A phenylalanine sits at the heart of this site, where a helical stretch of the target meets a sheet rich in valines. The target is a putative sensory box-containing diguanylate cyclase from Gammaproteobacteria, possibly a single domain of it, and the binder is a 65-residue helical minibinder.

Target sequence: MNHSKELLQSPLFQSVAGLAFESVMVTDVTDNHKNSVIIYVNQAFTDLTGYSADDVLGKTPGLLQGPETDKAETDRLSDDLKNNRTFHGSTINYRKDGTPFNIEWKVSPVMDGAKVTHYVAVQRAVG

Starting binder: PTFAGQFSDLSEEESERVLQKFVDLIGKIPDKAVQRIAITIFRRLFSDNPMLSRIFERLVAPIEQ

Structure prediction before any mutation:
Amino acid sequence: MNHSKELLQSPLFQSVAGLAFESVMVTDVTDNHKNSVIIYVNQAFTDLTGYSADDVLGKTPGLLQGPETDKAETDRLSDDLKNNRTFHGSTINYRKDGTPFNIEWKVSPVMDGAKVTHYVAVQRAVG
Amino acid sequence: PTFAGQFSDLSEEESERVLQKFVDLIGKIPDKAVQRIAITIFRRLFSDNPMLSRIFERLVAPIEQ
Repeated sequence: MNHSKELLQSPLFQSVAGLAFESVMVTDVTDNHKNSVIIYVNQAFTDLTGYSADDVLGKTPGLLQGPETDKAETDRLSDDLKNNRTFHGSTINYRKDGTPFNIEWKVSPVMDGAKVTHYVAVQRAVG
Repeated sequence: PTFAGQFSDLSEEESERVLQKFVDLIGKIPDKAVQRIAITIFRRLFSDNPMLSRIFERLVAPIEQ
């Protein structure tokens, strides 16, 4: 995992991920995906959420959640990832300054054969 | 607006030319694990547009092997 984290800092990867201009987050993989830690975010993530990369690297994506976050959606995400499925949903997340915002987000396992090596999450503000 | 929505004014042929440029950039990534991450990002960005998804999957298949 440390190897992938360092390579995600490369100028080429950052140029490619920056072309997305939608928020991108990459995590490692753990037995319980809720404990998977953030290893990369792009500038669009920072623009959207107010969190810098330094604020979030090594933390879990749950840091974006709060009182109005829809638990049914996060439970469905957990079930999809546990079964190596993709996820597409919407909920309320919270910016660094505590303001809520509506998001649509999509999560996919990164597969090497049958093995999940990372999770990719893309998100955008809606509504 | 979405990333895929940037293609809404392009023909299928124009979209393929643009997507080929993205796939060419991804193909230059030397580390295969990092390349798979990049592929997954764009696959997810295009997932709501059947035409773009079809084109992307065709273009990326040679490098995903």

All structures and binding outcomes described here were computed, not measured. Each mutant was made from and compared with the baseline, the best design up to that point.

## Mutant 1: T2Q, Q6L, K28W, F42V

Binder residues T2, Q6 and F42 rested on target R124, F21 and V16, respectively, while K28 grazed target L12. On the predicted evidence, the four changes were a non-event for binding and were not kept. Q2 and L6 retained the old partners, W28 settled against L12, and V42 drew back from V16, which binder I26 now met. Small gains and losses may have cancelled.

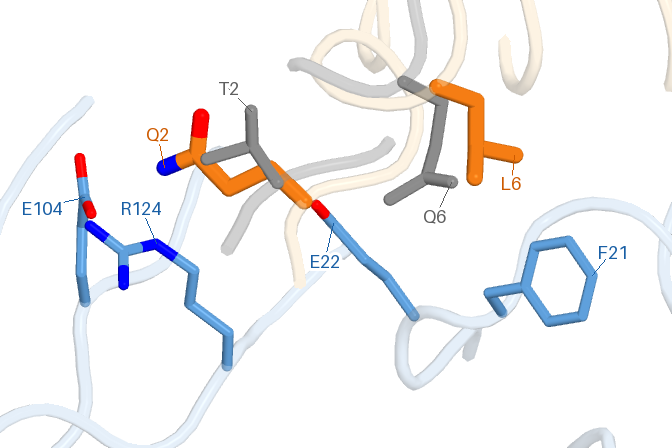
T2Q and Q6L near target F21 and R124, with old side chains in gray, new ones in orange and target residues in blue. The close-ups each come from a single predicted structure, whose polar contacts are dashed; only those that persist from model to model count as bonds in the text.

## Mutant 2: L25W

L25, in binder helix 2, lightly brushed target L12, V16 and L19. Predicted binding after L25W remained comparable, and leucine stayed. The tryptophan found no stable partner, so its bulk apparently added little, and binder V34 and I37 lost contact with target L8.

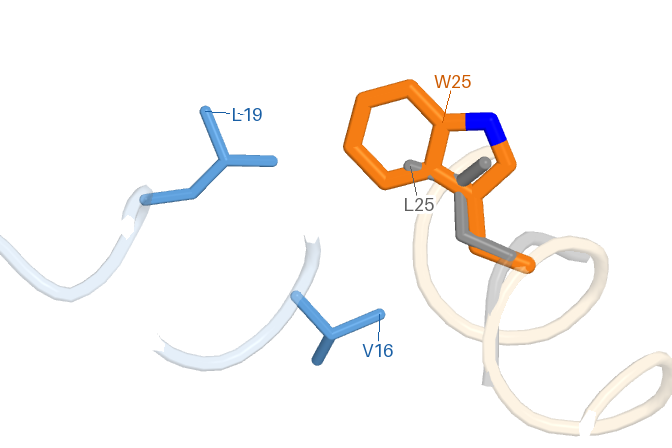
L25W beside target V16 and L19.

## Mutant 3: F3V, I29M, D31S, L45S

Binder F3 lay against target A20, F21 and E22, I29 against L12, D31 against H3 and L7, and L45 against A20, E22 and V122. Under these changes, modelled affinity held steady, and the baseline stood. V3 and S31 made only glancing contacts and S45 shifted to target F21, whereas M29 spread across target L12, F13 and V16, possibly offsetting the losses.

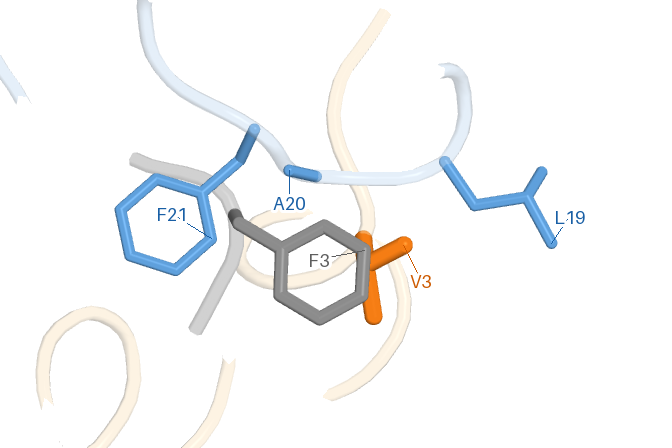
F3V near target L19, A20 and F21, with the old binder laid onto the new pose.

## Mutant 4: R44Y

R44, in binder helix 3, leaned on target K106 and V122 and hydrogen-bonded to S108 and the F87 backbone. In terms of predicted binding, R44Y left the binder on par with the baseline and was set aside. Tyrosine contacted target T86, K106 and S108 without either hydrogen bond, suggesting that those bonds were replaceable.

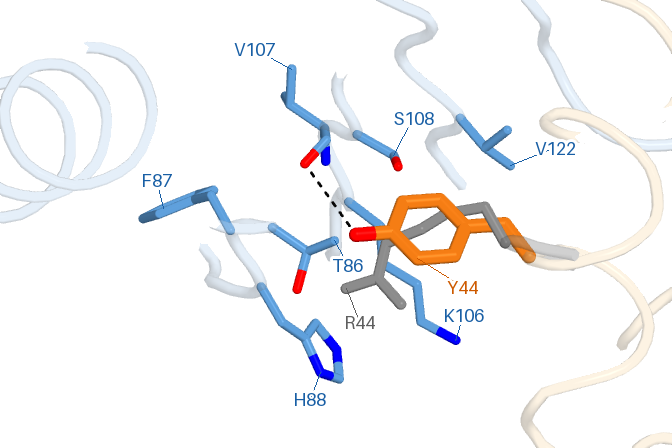
R44Y among target T86, F87, K106 and S108.

## Mutant 5: D31N

D31, in the binder loop before helix 3, hydrogen-bonded to target H3 and rested on L7. The D31N mutant's computed affinity was higher than that of the baseline, and the change was carried forward. Asparagine lost the hydrogen bond and only skimmed L7, so the contacts did not explain the gain.

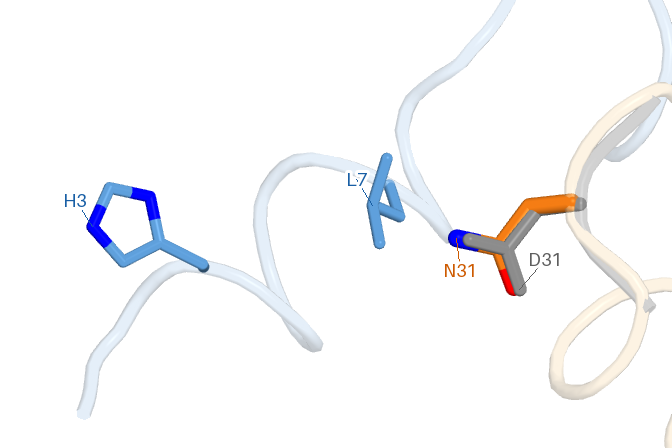
D31N next to target H3 and L7.

## Mutant 6: F3Y

In the new baseline, F3 of binder helix 1 touched target L19, A20 and E22, with a backbone hydrogen bond to E22. As modelled, F3Y made little difference to binding and was not adopted. Tyrosine added contact with target F21 and a hydrogen bond to the L19 backbone, which may merely have replaced one to water.

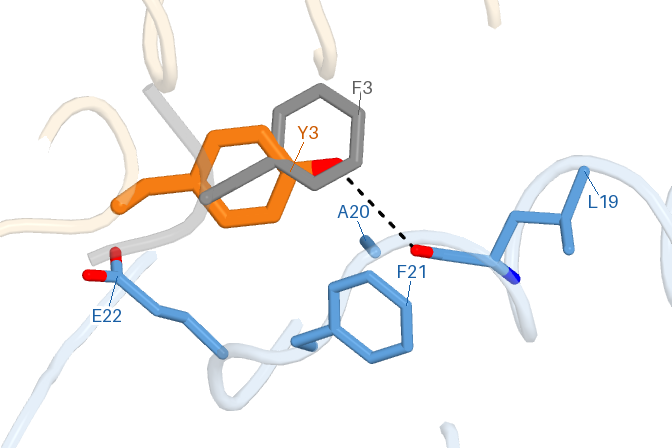
F3Y against target L19, A20, F21 and E22.

## Mutant 7: Q6I

Q6, also in binder helix 1, just reached target F21. Expected binding after Q6I remained comparable, so glutamine was retained. Isoleucine sat more fully on the aromatic ring, but this contact apparently counted for little.

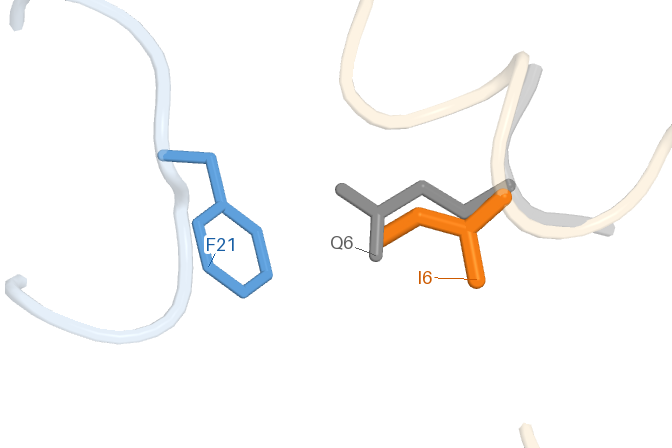
Q6I beside target F21.

## Mutant 8: R36V

R36, in binder helix 3, formed a salt bridge with target D112. Under R36V, predicted affinity went down, and the change was dropped. Valine met target V110 instead of D112, and binder I37 lost target L8. A short, β-branched side chain may have suited this helical position poorly and disturbed neighbouring packing.

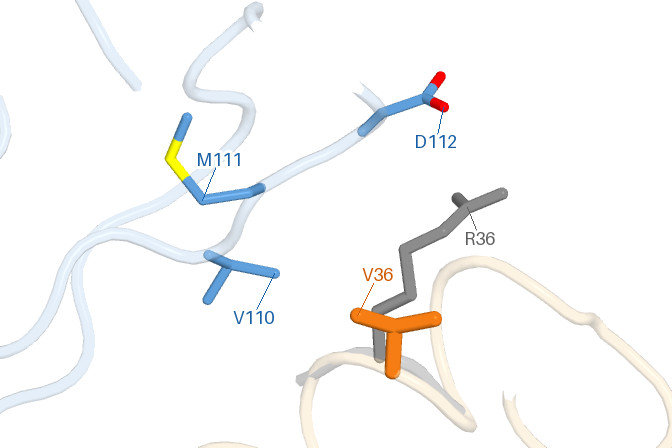
R36V near target V110, M111 and D112.

## Mutant 9: I29L

Binder loop residue I29 rested on target L12. For computed binding, I29L put the binder level with the baseline, which was kept. Leucine reached target F13 as well, but binder A38 lost F13 and V34 lost target L8, suggesting that packing was only redistributed.

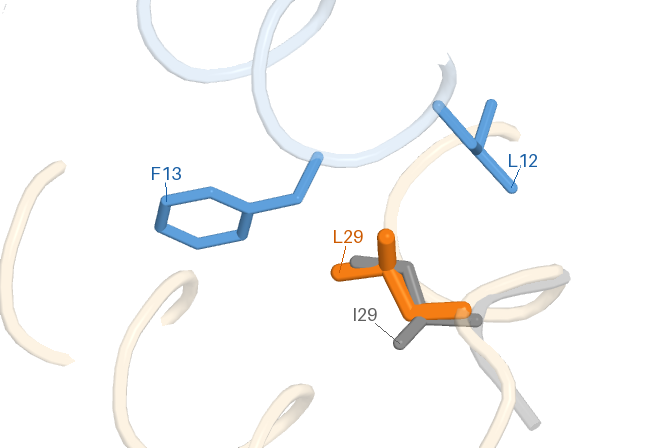
I29L against target L12 and F13.

## Mutant 10: R44L

Binder R44 now lay along target T86, K106 and S108, still hydrogen-bonded to S108 and the F87 backbone. The R44L mutant's predicted affinity was far higher than that of the baseline, which it replaced. Leucine nestled among target K106, V107, S108, V120 and V122 and made a backbone hydrogen bond to K106. This valine-lined patch probably preferred a compact aliphatic group to a charge that is costly to bury, or to the larger tyrosine tried earlier.

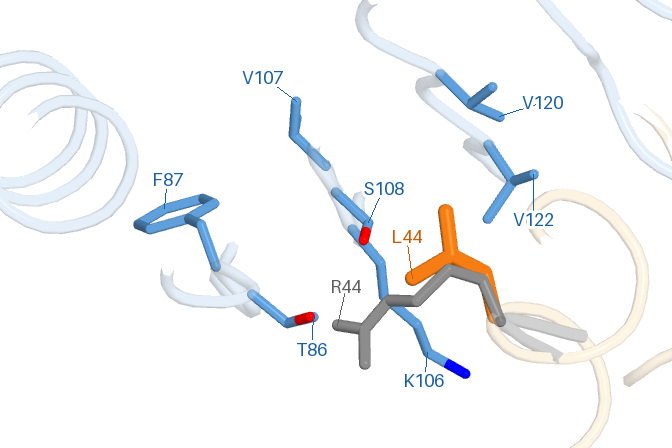
R44L among target K106, V107, S108, V120 and V122.

## Mutant 11: F3L, F22M, I37Y, L45I

Binder F3 covered target A20 to E22, F22 met L19, and L45 met A20, E22 and V122. I37, in binder helix 3, was surrounded by target L8, F13, V26, V110 and H118. By prediction, these changes were a large loss for binding and were discarded. Y37 hydrogen-bonded to target S4 and H118 but lost F13 and V26. L3 kept only its backbone hydrogen bond, I45 lost V122, and M22 stayed on L19. A poor fit of tyrosine in the hydrophobic pocket was a plausible cause, although it was not isolated.

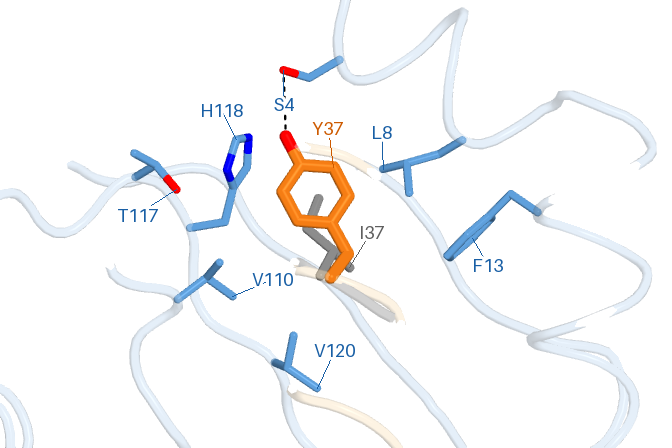
I37Y among target S4, L8, F13, V110 and H118.

## Mutant 12: F22I, A33T, F42V, F46V

F22, in binder helix 2, touched target L19. In helix 3, F42 touched target V16, while A33 and F46 had no consistent target partner. Modelled binding after these changes improved, and all four entered the baseline. I22 held L19, V42 eased off V16 as binder I26 met it, T33 grazed target H118, and V46 stayed clear of the interface. Binder P1 gained target F21, and F3 shifted its packing to L19. Smaller side chains may have let the helices settle differently, but no single change could be credited.

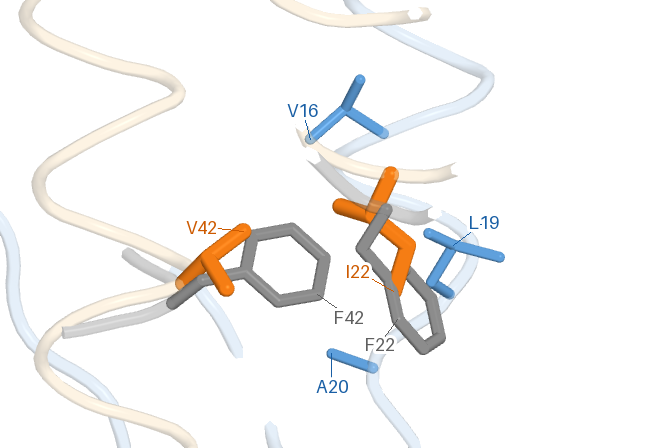
F42V and F22I near target V16, L19 and A20.

## Mutant 13: Q6W, I37Y, T40N, L44W

Binder Q6 contacted target F21, I37 filled its pocket by F13, T40 met V110 and V120, and L44 met K106, S108, V120 and V122. Under these changes, computed affinity fell sharply, and none was retained. The mutant could not be placed reliably on the target, leaving its contacts unknown. Added bulk and polarity along one face of helix 3 may have spoiled the fit.

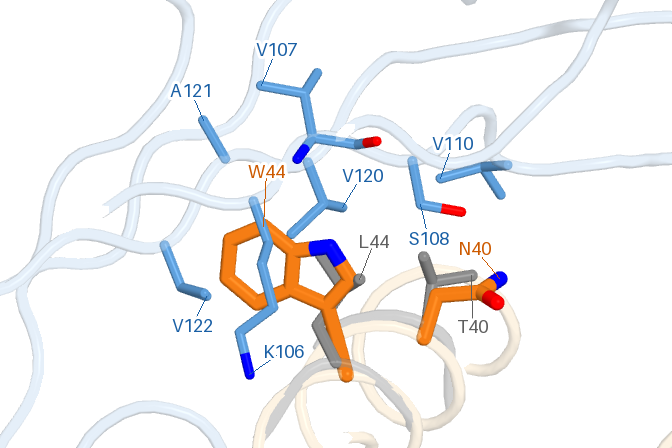
L44W and T40N laid onto the earlier design's pose, near target K106, S108, V110, V120 and V122.

## Mutant 14: F3E, K28G, I29L, I37L

Binder F3 rested on target L19 with a backbone hydrogen bond to E22, K28 and I29 bordered L12, and I37 occupied its pocket. In terms of expected binding, the changes made the binder far inferior to the baseline and were rejected. E3 lost both interactions, L37 lost target L8 and V110, and binder I22 and I26 came off the target, although L29 stayed on L12. Charge at position 3, a helix-loosening glycine and altered shape at 37 could each have contributed.

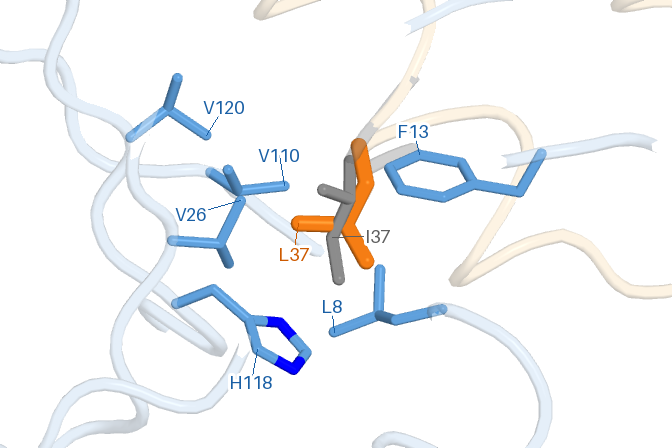
I37L among target L8, F13, V26, V110 and H118.

## Mutant 15: D48H

D48, in the binder loop after helix 3, formed a salt bridge with target K106 but lay near the like-charged E104. The D48H mutant's modelled affinity was about the same as that of the baseline, and aspartate stayed. Histidine hydrogen-bonded to target H88 and leaned on H88 and K106. Giving up both an attraction and a repulsion may have been an even trade.

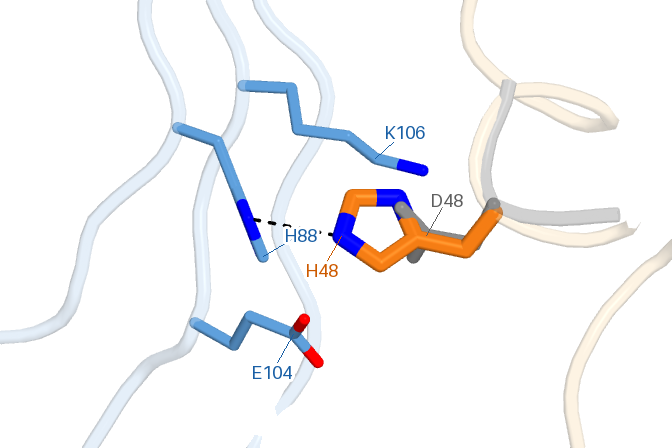
D48H near target H88, E104 and K106.

## Mutant 16: R36E

Binder R36 still held its salt bridge to target D112. As predicted here, R36E was a non-event for binding and was not taken up. Glutamate lost D112 and rested on target V110. The bridge therefore seemed dispensable, and the earlier penalty for valine more likely reflected its shape or low helix propensity.

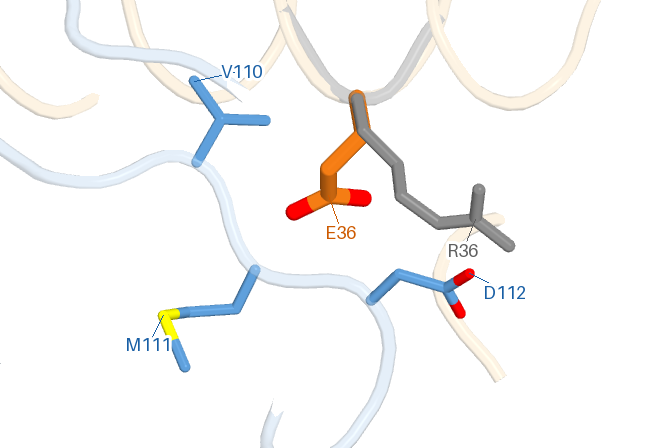
R36E near target V110, M111 and D112.

## The final design and what the target favored

The best design was mutant 12, which carried F22I, D31N, A33T, F42V, R44L and F46V. It was predicted to bind far better than the starting binder, with a confidently modelled interface.

Final binder: PTFAGQFSDLSEEESERVLQKIVDLIGKIPNKTVQRIAITIVRLLVSDNPMLSRIFERLVAPIEQ

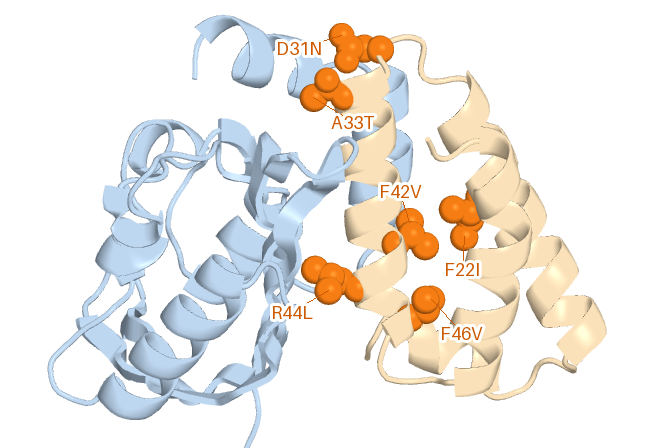
The final complex, with the target in pale blue, the binder in pale orange and side chains that differ from the start as orange spheres.

The predictions favored an interface carried by binder helix 3, with V34, I37, A38 and I41 around target F13, and T40 and L44 on the target's sheet. The clearest preference was for compact, aliphatic leucine at 44. Isoleucine was the safest choice at 37, since every mutant replacing it fared far worse, though always alongside other changes.

Around this core, the predictions favored asparagine over aspartate at binder position 31 and, as a group with T33, smaller hydrophobic residues at 22, 42 and 46. Binder F3, I22, I26 and I29 supplied nonpolar cover for target L12, V16 and L19. Position 36 accepted a long side chain of either charge, and the alternatives tried at 6 and 48 brought no benefit. The changes to avoid were valine at 36 and combinations that put bulky or more polar residues into the helix 3 contact face or loosened the packing on the target's helices.